# Antibody Fv edits against aminoacrylate peracid reductase

The target was a bacterial aminoacrylate peracid reductase, possibly one domain of it. The binder was an antibody Fv with a heavy chain (HC) and a light chain (LC), numbered sequentially along each chain.

Target sequence: MTIQRHEPTPILSNAVEHGNTVYLAGIVADDPSADVKGQTQQILARIDALLARCGSDKSRILSAQIWLTDIGNRAAMNEVWSAWVDPKNLPVRACVESKLADPRLLVEIMVTAAK

Starting binder sequence: VH: EVQLVESGGGLIQPGGSLRLSCVVSGFPIKLLLLSWIRQAPGKGLEWVSVINVSGNTKYADSVKGRFTISRDSSQNTLYLQMNSLRAEDTAVYYCARVGRTSLAWGQGTLVTVSS VL: DIQMTQSPSPLSASVGDRVTITCQASQDIPFFLNWYQQKPGKAPKLLIHDADILEAGVPSRFSGSGSGTDFTFTISSLQPEDIATYYCQQNLDTRLTFGGGTKVEIK

Predicted complex (target, then binder):
């Protein structure tokens, strides 16, 4: 099976295709001055774009990992997530509290999807 | 890739008004952190105003109360409304997209405030 | 506002010289500092982001270092095409503030 890598950086690829599976990097907001809802909106729009580039879409997401810097933000993040996610094709999901690499970031999301 | 094109500069008398436009292509403007930055002839770069993804705006003290930053998602355009213009507002005005790690600049539009 | 103090300004050097420009922030900005090159009549061009990460296509003679409040930009061997004004910019706060600029000239 061929491996295709998209949008590389010096230390990671933002998307990897292998067989019928797409792996995305952990995605964070480009504008970290936004509140948790605004950061989540940016992340989900970026995920949509990366999945589309790989011939996939949010209805084909298999799993999502969500890290929040403050678990008290879960309800606000979920409001945006619930409006965005395909209700007929819900992925498995973990949502936990953790520090992130950039102290301005409030949320990070990493998904795996089928093609 | 995000592309920025400024327009609306010109010659105006002191006390006059002018509106600058920045047409953004390649990405939805409501998901971008956007700024106006200016440079007077022979001088350094001066931040003017910013609007973040959440819609929050900030202004440099030198323009507060006279300038208004806004955006129109339907036209994907950023604006700077400049009122009560002064000679010291003479500058090239740049539209900039501010990323977490990178800044993209437009080409600039010249505003000259002179009798 | 986070004030950025840049030195020297201006700077004259010979082709092949090592050029060093410093930038000091009025408060801690961890690694959130960018360096720009601006040639006359052009928009600023980003060379380095996050204090020490080179943009794609930027020659390796350019480098950056530092964290916190003290940052350094270096041209290891000055070339004629490097004549420009260089600016630092803090990227921590959305009130984007710039250093005063350093005009680099060939003597």
């Amino acid at each position: 099976m061929t491996i295709q890598r998209h949008e590389p950086t010096p230390i990671l690829s933002n998307a990897v295709e292998h067989g019928n599976t797409v792996y995305l990097a952990g995605i964070v907001a480009d504008d970290p001055s936004a509140d948790v809802k605004g950061q989540t909106q940016q992340i989900l729009a970026r995920i949509d774009a990366l999945l589309a580039r790989c011939g996939s879409d949010k209805s084909r997401i298999l799993s999502a990992q969500i890290w929040l810097t403050d678990i008290g933000n879960r309800a606000a993040m979920n409001e945006v997530w619930s409006a965005w996610v395909d209700p007929k094709n819900l992925p498995v999901r973990a949502c936990v509290e953790s520090k992130l690499a950039d102290p301005r970031l409030l949320v990070e999301i990493m998904v795996t999807a089928a093609k | 890739e995000v592309q920025l094109v400024e327009s609306g500069g010109g010659l105006i008398q002191p006390g006059g008004s002018l509106r600058l436009s920045c047409v953004v292509s390649g990405f939805p403007i409501k998901l971008l952190l956007l700024s106006w930055i200016r440079q007077a002839p022979g001088k350094g770069l001066e931040w003017v105003s910013v609007i973040n993804v959440s819609g929050n705006t900030k202004y440099a003290d030198s323009v507060k109360g006279r300038f208004t930053i806004s955006r129109d998602s339907s036209q994907n355009t950023l604006y700077l409304q400049m009122n009560s213009l002064r000679a010291e507002d003479t500058a090239v005005y740049y539209c900039a997209r501010v990323g977490r790690t990178s800044l993209a600049w437009g080409q600039g539009t010249l505003v000259t405030v002179s009798s | 506002d986070i004030q950025m103090t840049q030195s020297p300004s201006p700077l004259s050097a010979s082709v092949g010289d090592r050029v060093t420009i410093t930038c000091q922030a009025s408060q801690d900005i961890p690694f959130f500092l960018n360096w720009y090159q601006q040639k006359p009549g052009k928009a600023p061009k980003l060379l380095i982001h996050d204090a020490d990460i080179l943009e794609a296509g930027v020659p390796s003679r350019f480098s950056g270092s530092g964290s916190g409040t003290d940052f350094t930009f270096t041209i290891s061997s000055l070339q004629p095409e490097d004549i420009a004004t260089y600016y630092c910019q803090q990227n921590l706060d959305t009130r984007l503030t710039f250093g005063g600029g350093t005009k680099v000239e060939i003597k």

## The site

Every structure, contact and outcome here came from a structure prediction model; nothing was measured in an assay, and whether any design binds is unknown.

The starting design sat on an acidic target loop, Asp30 to Asp35, the neighboring helix around Gly38 to Gln42, and a second loop, Asp102 to Leu105. HC Leu31 packed on target Gln41 and Gln42, and HC Leu33 on Asp31. HC Asn52, Val53 and Ser54 lined the acidic loop, while HC Arg97 and Arg100 met Asp30. LC Phe32, Asn91 and Leu92 covered the second loop, chiefly at Arg104.

Each round edited the working design, the best found so far.

## Round 1: HC R100S

HC Arg100, in CDR-H3, hydrogen-bonded to target Asp30 through its backbone and packed on Asp30, Pro32 and Leu105. The edit put a small, neutral serine there. It was computed to be strongly unfavorable, and the working design stayed as it was. The model gave no trustworthy placement for Ser100. Serine lacks arginine's size and positive charge, a likely handicap beside acidic Asp30.

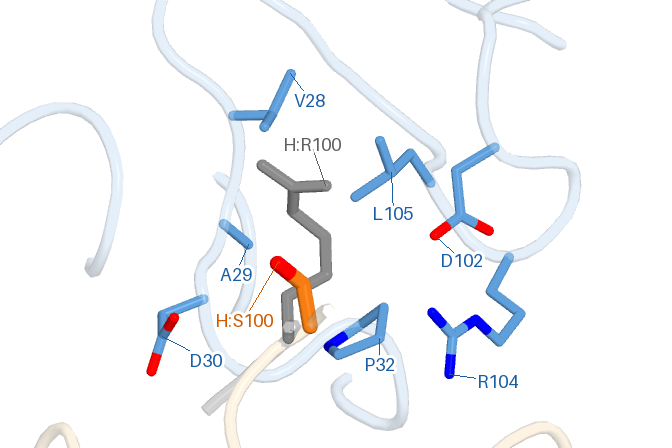
HC R100S near target Asp30, Pro32 and Leu105, with the old side chain gray, the new one orange and target residues blue. Here and below, any dashes link polar atoms that lie close in one sampled model; the text counts only contacts that most of the models share.

## Round 2: HC S102R + LC L92F

HC Ser102, in CDR-H3, had no steady target contact. LC Leu92, in CDR-L3, packed on target Arg104. The pair ranked higher than the starting design and became the working design. LC Phe92 still packed on Arg104 and added a backbone hydrogen bond to it, whereas HC Arg102 made no steady contact. HC Ser54 lost its hydrogen bond to the backbone of Asp35. An aromatic ring probably suits the arginine surface, but the two edits were not separated.

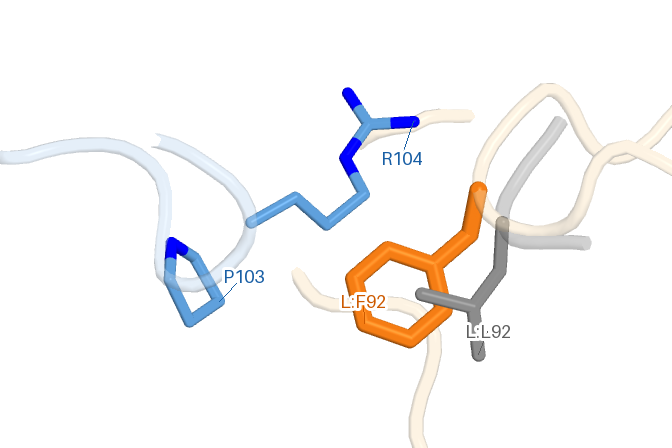
LC L92F near target Pro103 and Arg104.

## Round 3: HC G99Y

HC Gly99, next to Arg100 in CDR-H3, only grazed target Asp30. Tyrosine brought a large aromatic side chain to this spot. Predicted binding was greatly reduced, so the edit was dropped. Tyr99 touched Asp30 no more firmly than glycine had, and HC Arg100 lost a backbone hydrogen bond to Asp30 and its packing on Pro32. The added bulk may have disturbed its neighbor.

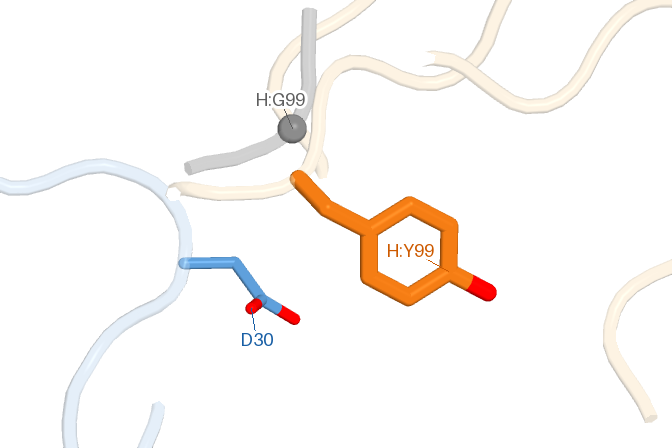
HC G99Y near target Asp30.

## Round 4: HC G99D + HC R100Q

Gly99 still made only slight contact with Asp30. Arg100 now packed on target Val28, Asp30 and Pro32, kept its backbone hydrogen bonds to Asp30, and formed a salt bridge with Asp102. The double edit ranked far lower and was not kept. Neither new residue could be placed with confidence. Together the edits removed a positive charge and added a negative one near target aspartates, a plausible source of repulsion.

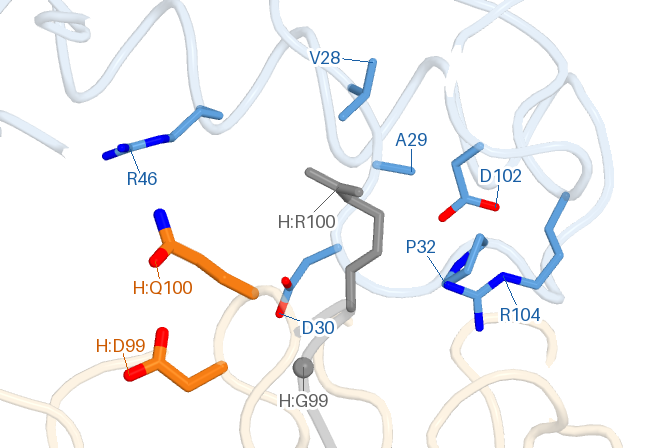
HC G99D + R100Q laid onto the earlier design's pose, near target Asp30, Pro32 and Asp102.

## Round 5: HC L31A + LC F32W

HC Leu31, in CDR-H1, now lay only lightly against target Gln42 and Ala45. LC Phe32, in CDR-L1, packed on Asp102 and Arg104. The edits shrank the first side chain and enlarged the second. Together they were computed to be highly unfavorable, leaving the working design unchanged. With no reliable pose for either residue, the contacts cannot say which edit did the harm.

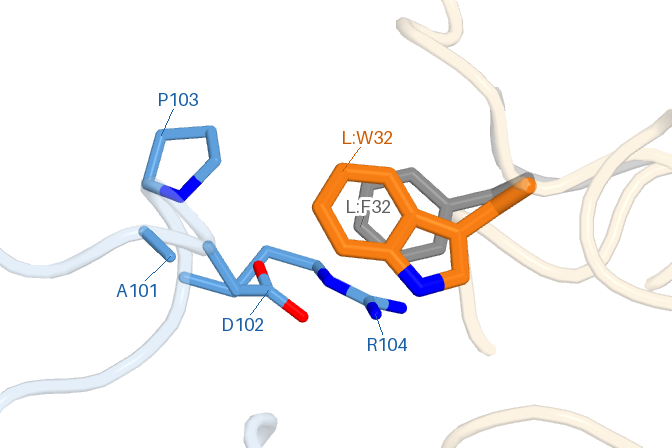
LC F32W near target Asp102, Pro103 and Arg104.

## Round 6: HC S54L + HC R100K

HC Ser54, in CDR-H2, sat close to target Ala34 and Asp35 without firm contact, while Arg100 held Asp30 and Asp102 as before. Leucine replaced the small polar residue, and lysine kept the positive charge at 100. Predicted binding fell sharply, and the pair was rejected. The model was unsure of both positions. Greasy leucine may fit poorly beside charged Asp35, though this round cannot isolate it.

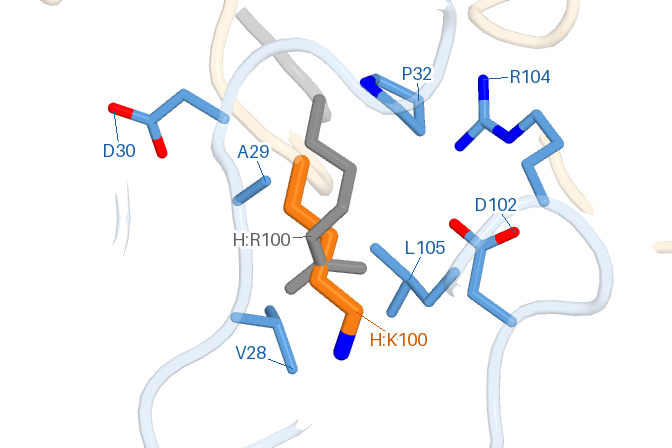
HC R100K near target Asp30, Pro32 and Asp102.

## Round 7: LC F92H

LC Phe92 packed on target Arg104 and hydrogen-bonded to it through its backbone. Histidine offered a smaller, more polar ring. This single edit ranked far below the working design, which was retained. His92 made only glancing contact with Arg104, and the hydrogen bond was gone. The smaller, more polar ring probably gave Arg104 too little surface.

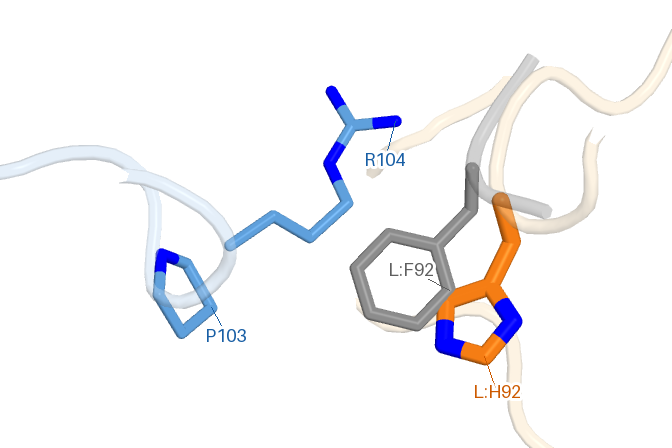
LC F92H near target Pro103 and Arg104.

## Round 8: HC G99K + HC R100K

Here two lysines replaced Gly99, which had little contact, and Arg100, which bridged Asp30 and Asp102. Predicted binding was reduced, though less drastically than in round 7, and the edits were set aside. Lys99 packed on Asp30. Lys100 kept a backbone hydrogen bond and packing there, but lost Val28, Pro32 and the salt bridge with Asp102. Positive charge alone apparently did not replace arginine's broader contacts.

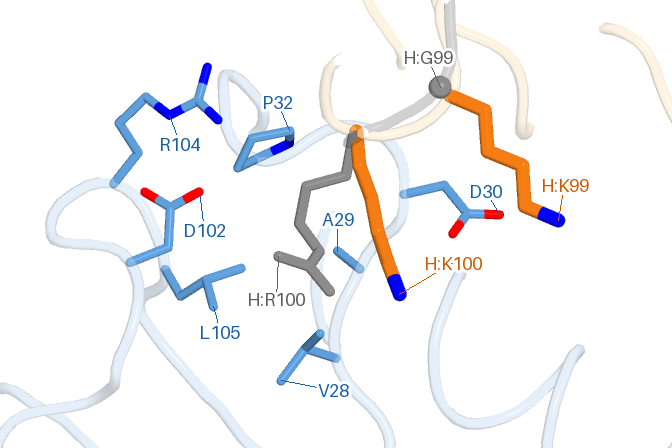
HC G99K + R100K near target Asp30, Pro32 and Asp102.

## Round 9: HC S54N

HC Ser54 was still only brushing target Ala34 and Asp35. Asparagine kept the position polar but made the side chain larger. The edit was computed to be favorable and was carried forward. Asn54 packed on Ala34 and hydrogen-bonded to both the backbone and side chain of Asp35; HC Val53 also gained packing on Ala34. The larger polar side chain probably allowed contacts that serine had not held.

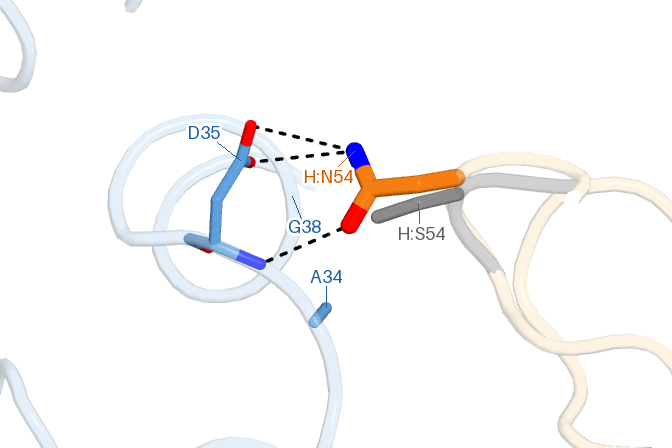
HC S54N near target Ala34, Asp35 and Gly38.

## Round 10: HC L31A + LC F92Y

In the new working design, HC Leu31 packed on target Gln41 and Gln42, and LC Phe92 on Arg104. Alanine shortened the first side chain; tyrosine added a hydroxyl to the second. The combination ranked far lower and went no further. Ala31 barely reached Gln42, while Tyr92 kept phenylalanine's listed contacts. HC Asn54 also lost its hydrogen bond to the Asp35 side chain. Reduced nonpolar surface at 31 is a likely contributor.

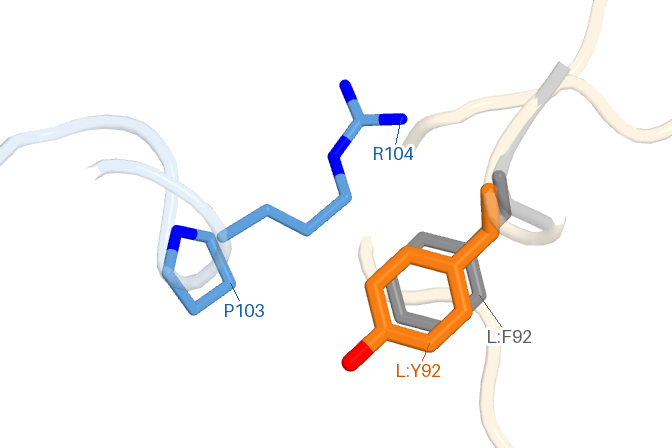
LC F92Y near target Pro103 and Arg104.

## Round 11: HC L31Q + HC R100Y

Leu31 again packed on Gln41 and Gln42. Arg100 held Asp30, bridged to Asp102, and packed on Val28, Pro32 and Leu105. The edits made position 31 polar and position 100 aromatic and uncharged. Together they greatly reduced predicted binding, so neither was adopted. No dependable contacts were modelled for either residue. Loss of the positive charge at 100 may have mattered, but the effects remain entangled.

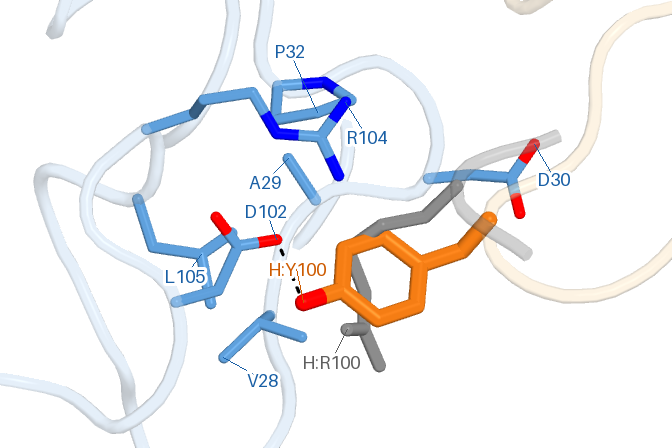
HC R100Y near target Asp30, Pro32 and Asp102.

## Round 12: HC R97G + HC G99L

HC Arg97, in CDR-H3, formed a salt bridge with target Asp30; Gly99 touched the same residue lightly. The first edit removed a charged side chain and the second added a nonpolar one. The pair was computed to be very unfavorable and was discarded. Gly97 made no steady contact, and Leu99 did no more than glycine. HC Arg100 shifted its salt bridge from Asp102 to Glu7. Losing Arg97's charge probably hurt, though Leu99 may have contributed.

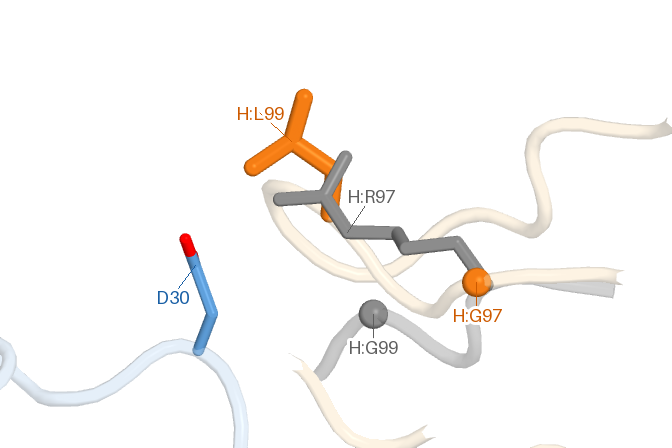
HC R97G + G99L near target Asp30.

## Round 13: HC L33N + HC V53T

HC Leu33 packed on target Asp31. HC Val53 hydrogen-bonded to Asp31 through its backbone and packed on Asp31, Ala34 and Gln42. Both nonpolar residues became polar. This version ranked far lower, and the working design stood. Thr53 gained a hydrogen bond to Asp31 but lost Ala34 and Gln42, while HC Asn52 lost its hydrogen bond to Ser33. Reduced nonpolar packing may outweigh the added polar contact.

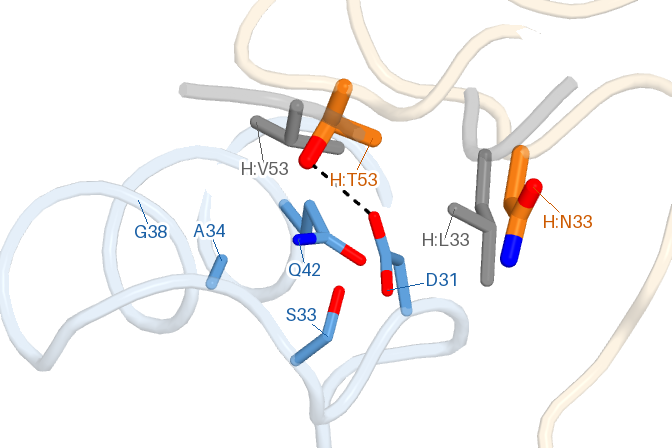
HC L33N + V53T near target Asp31, Ser33, Ala34 and Gln42.

## Round 14: HC T57I + HC L103F

Neither HC Thr57, in CDR-H2, nor HC Leu103, in CDR-H3, had a steady target contact. Isoleucine and phenylalanine made both positions more bulky and nonpolar. Predicted binding improved, and the pair joined the working design. The new residues still made no steady contact. Elsewhere, HC Thr101 gained hydrogen bonds to Asp30 and HC Arg102 a salt bridge with Glu7, while Arg100 lost Pro32 and its Asp102 salt bridge. The effect may be indirect; the contacts do not settle how it arose.

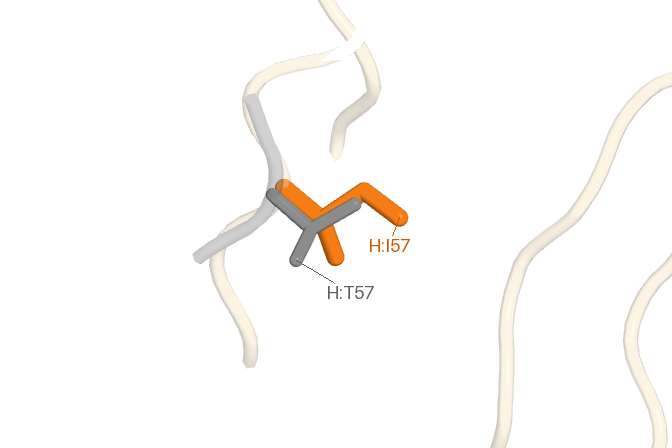
HC T57I, with no target residue close enough to be drawn.

## Round 15: HC N52L

HC Asn52, in CDR-H2, hydrogen-bonded to target Ser33. Leucine was similar in size but nonpolar. The edit was computed to be markedly unfavorable and was not retained. Leu52 only skimmed Asp31 and Ser33, and HC Asn54 lost its packing on Ala34 and its hydrogen bond to the Asp35 backbone. Leucine's side chain cannot hydrogen-bond, which probably explains part of the loss.

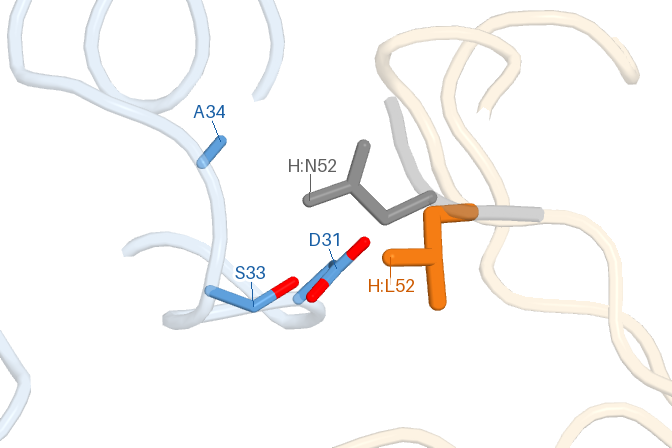
HC N52L near target Asp31, Ser33 and Ala34.

## Round 16: HC G99M + LC F92H

Gly99 remained in slight contact with Asp30, and LC Phe92 packed on Arg104. Methionine added a flexible nonpolar side chain, and histidine returned at LC 92. The pair ranked lower, by a moderate margin, and the working design was kept. Met99 packed on Pro32, but His92 merely grazed Arg104. Weaker packing on Arg104 is the likelier cost, in line with round 7.

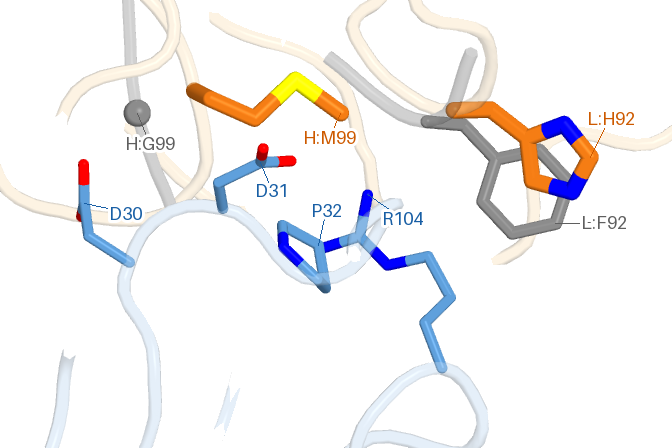
HC G99M + LC F92H near target Asp30, Pro32 and Arg104.

## Round 17: HC L31K

HC Leu31 packed on target Gln41. Lysine replaced its nonpolar side chain with a long, charged one. Predicted binding dropped steeply, and leucine was kept. Lys31 made only loose contact with Gln42 and Ala45, and HC Val53 lost its packing on Gly38. A charged group probably sits poorly where nonpolar packing is needed.

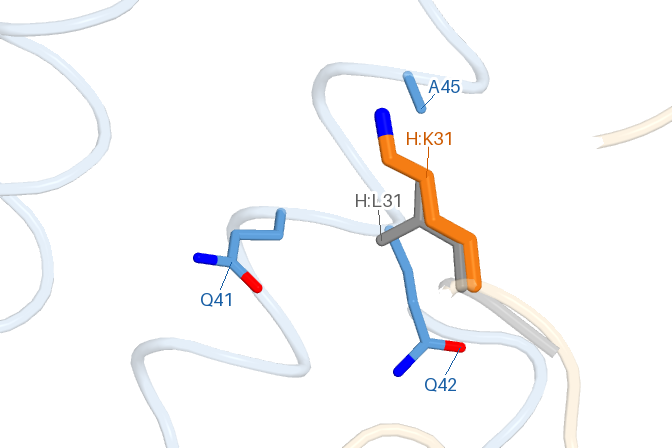
HC L31K near target Gln41, Gln42 and Ala45.

## Round 18: LC F92Y

LC Phe92 packed on target Arg104, and tyrosine was tested there without a partner edit. Predicted binding was essentially unchanged, so phenylalanine stayed. Tyr92 packed on Arg104 in the same way. Both are large aromatics, which plausibly explains the tie.

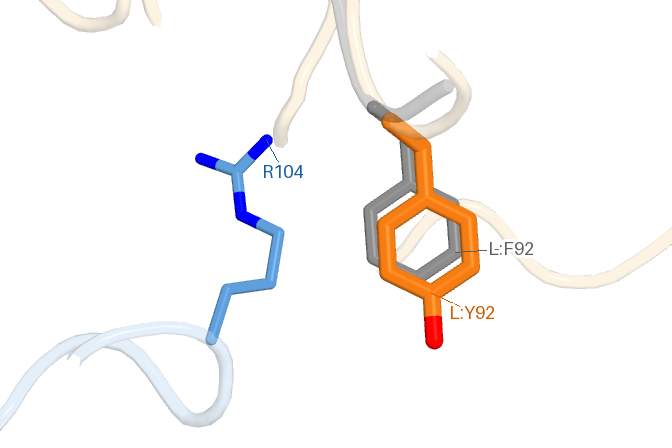
LC F92Y near target Arg104.

## The final design

The best design was the one reached in round 14, carrying HC S54N, T57I, S102R and L103F with LC L92F. It ranked far higher than the starting design, with a confidently predicted interface.

Final binder sequence: VH: EVQLVESGGGLIQPGGSLRLSCVVSGFPIKLLLLSWIRQAPGKGLEWVSVINVNGNIKYADSVKGRFTISRDSSQNTLYLQMNSLRAEDTAVYYCARVGRTRFAWGQGTLVTVSS VL: DIQMTQSPSPLSASVGDRVTITCQASQDIPFFLNWYQQKPGKAPKLLIHDADILEAGVPSRFSGSGSGTDFTFTISSLQPEDIATYYCQQNFDTRLTFGGGTKVEIK

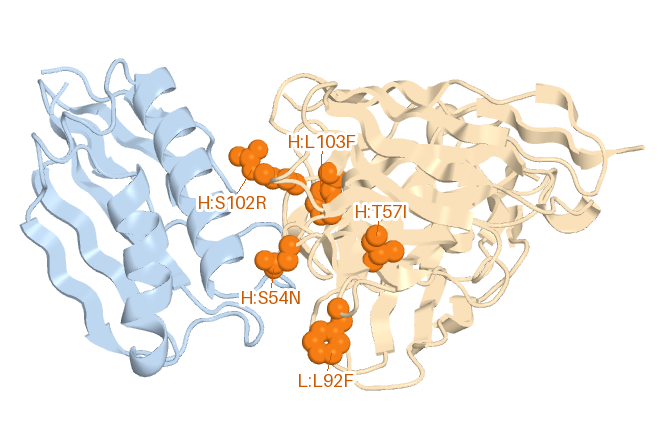
The whole final complex, with the target pale blue, the binder pale orange and the side chains that differ from the start as orange spheres.

## What this target wants from a binder

The predictions favor positive charge against the acidic loop. HC Arg100 was the clearest case: serine alone was very costly, and every pair replacing this arginine, even with lysine, also lost. HC Arg97 appears useful for its salt bridge with Asp30, but was tested only alongside a change at 99. Gly99 is best left alone: tyrosine by itself did great harm, and no paired replacement helped.

CDR-H2 favors side chains that can hydrogen-bond at two positions: asparagine at HC 52, facing Ser33, and asparagine at HC 54, facing Ala34 and Asp35. Leucine at 52 was clearly unfavorable; at 54 it failed only in company.

HC Leu31 should stay nonpolar and large enough to pack near Gln41 and Gln42. Lysine failed there alone, and alanine and glutamine failed in pairs. HC Leu33 and Val53 probably also serve best as nonpolar residues, though they were changed only together.

On the light chain, position 92 favors a large aromatic against Arg104: phenylalanine and tyrosine were equivalent, and histidine was poor. LC Phe32 packs on Asp102 and Arg104, but its one replacement was never isolated. The gains from HC S102R, T57I and L103F came in pairs, so their separate worth remains open.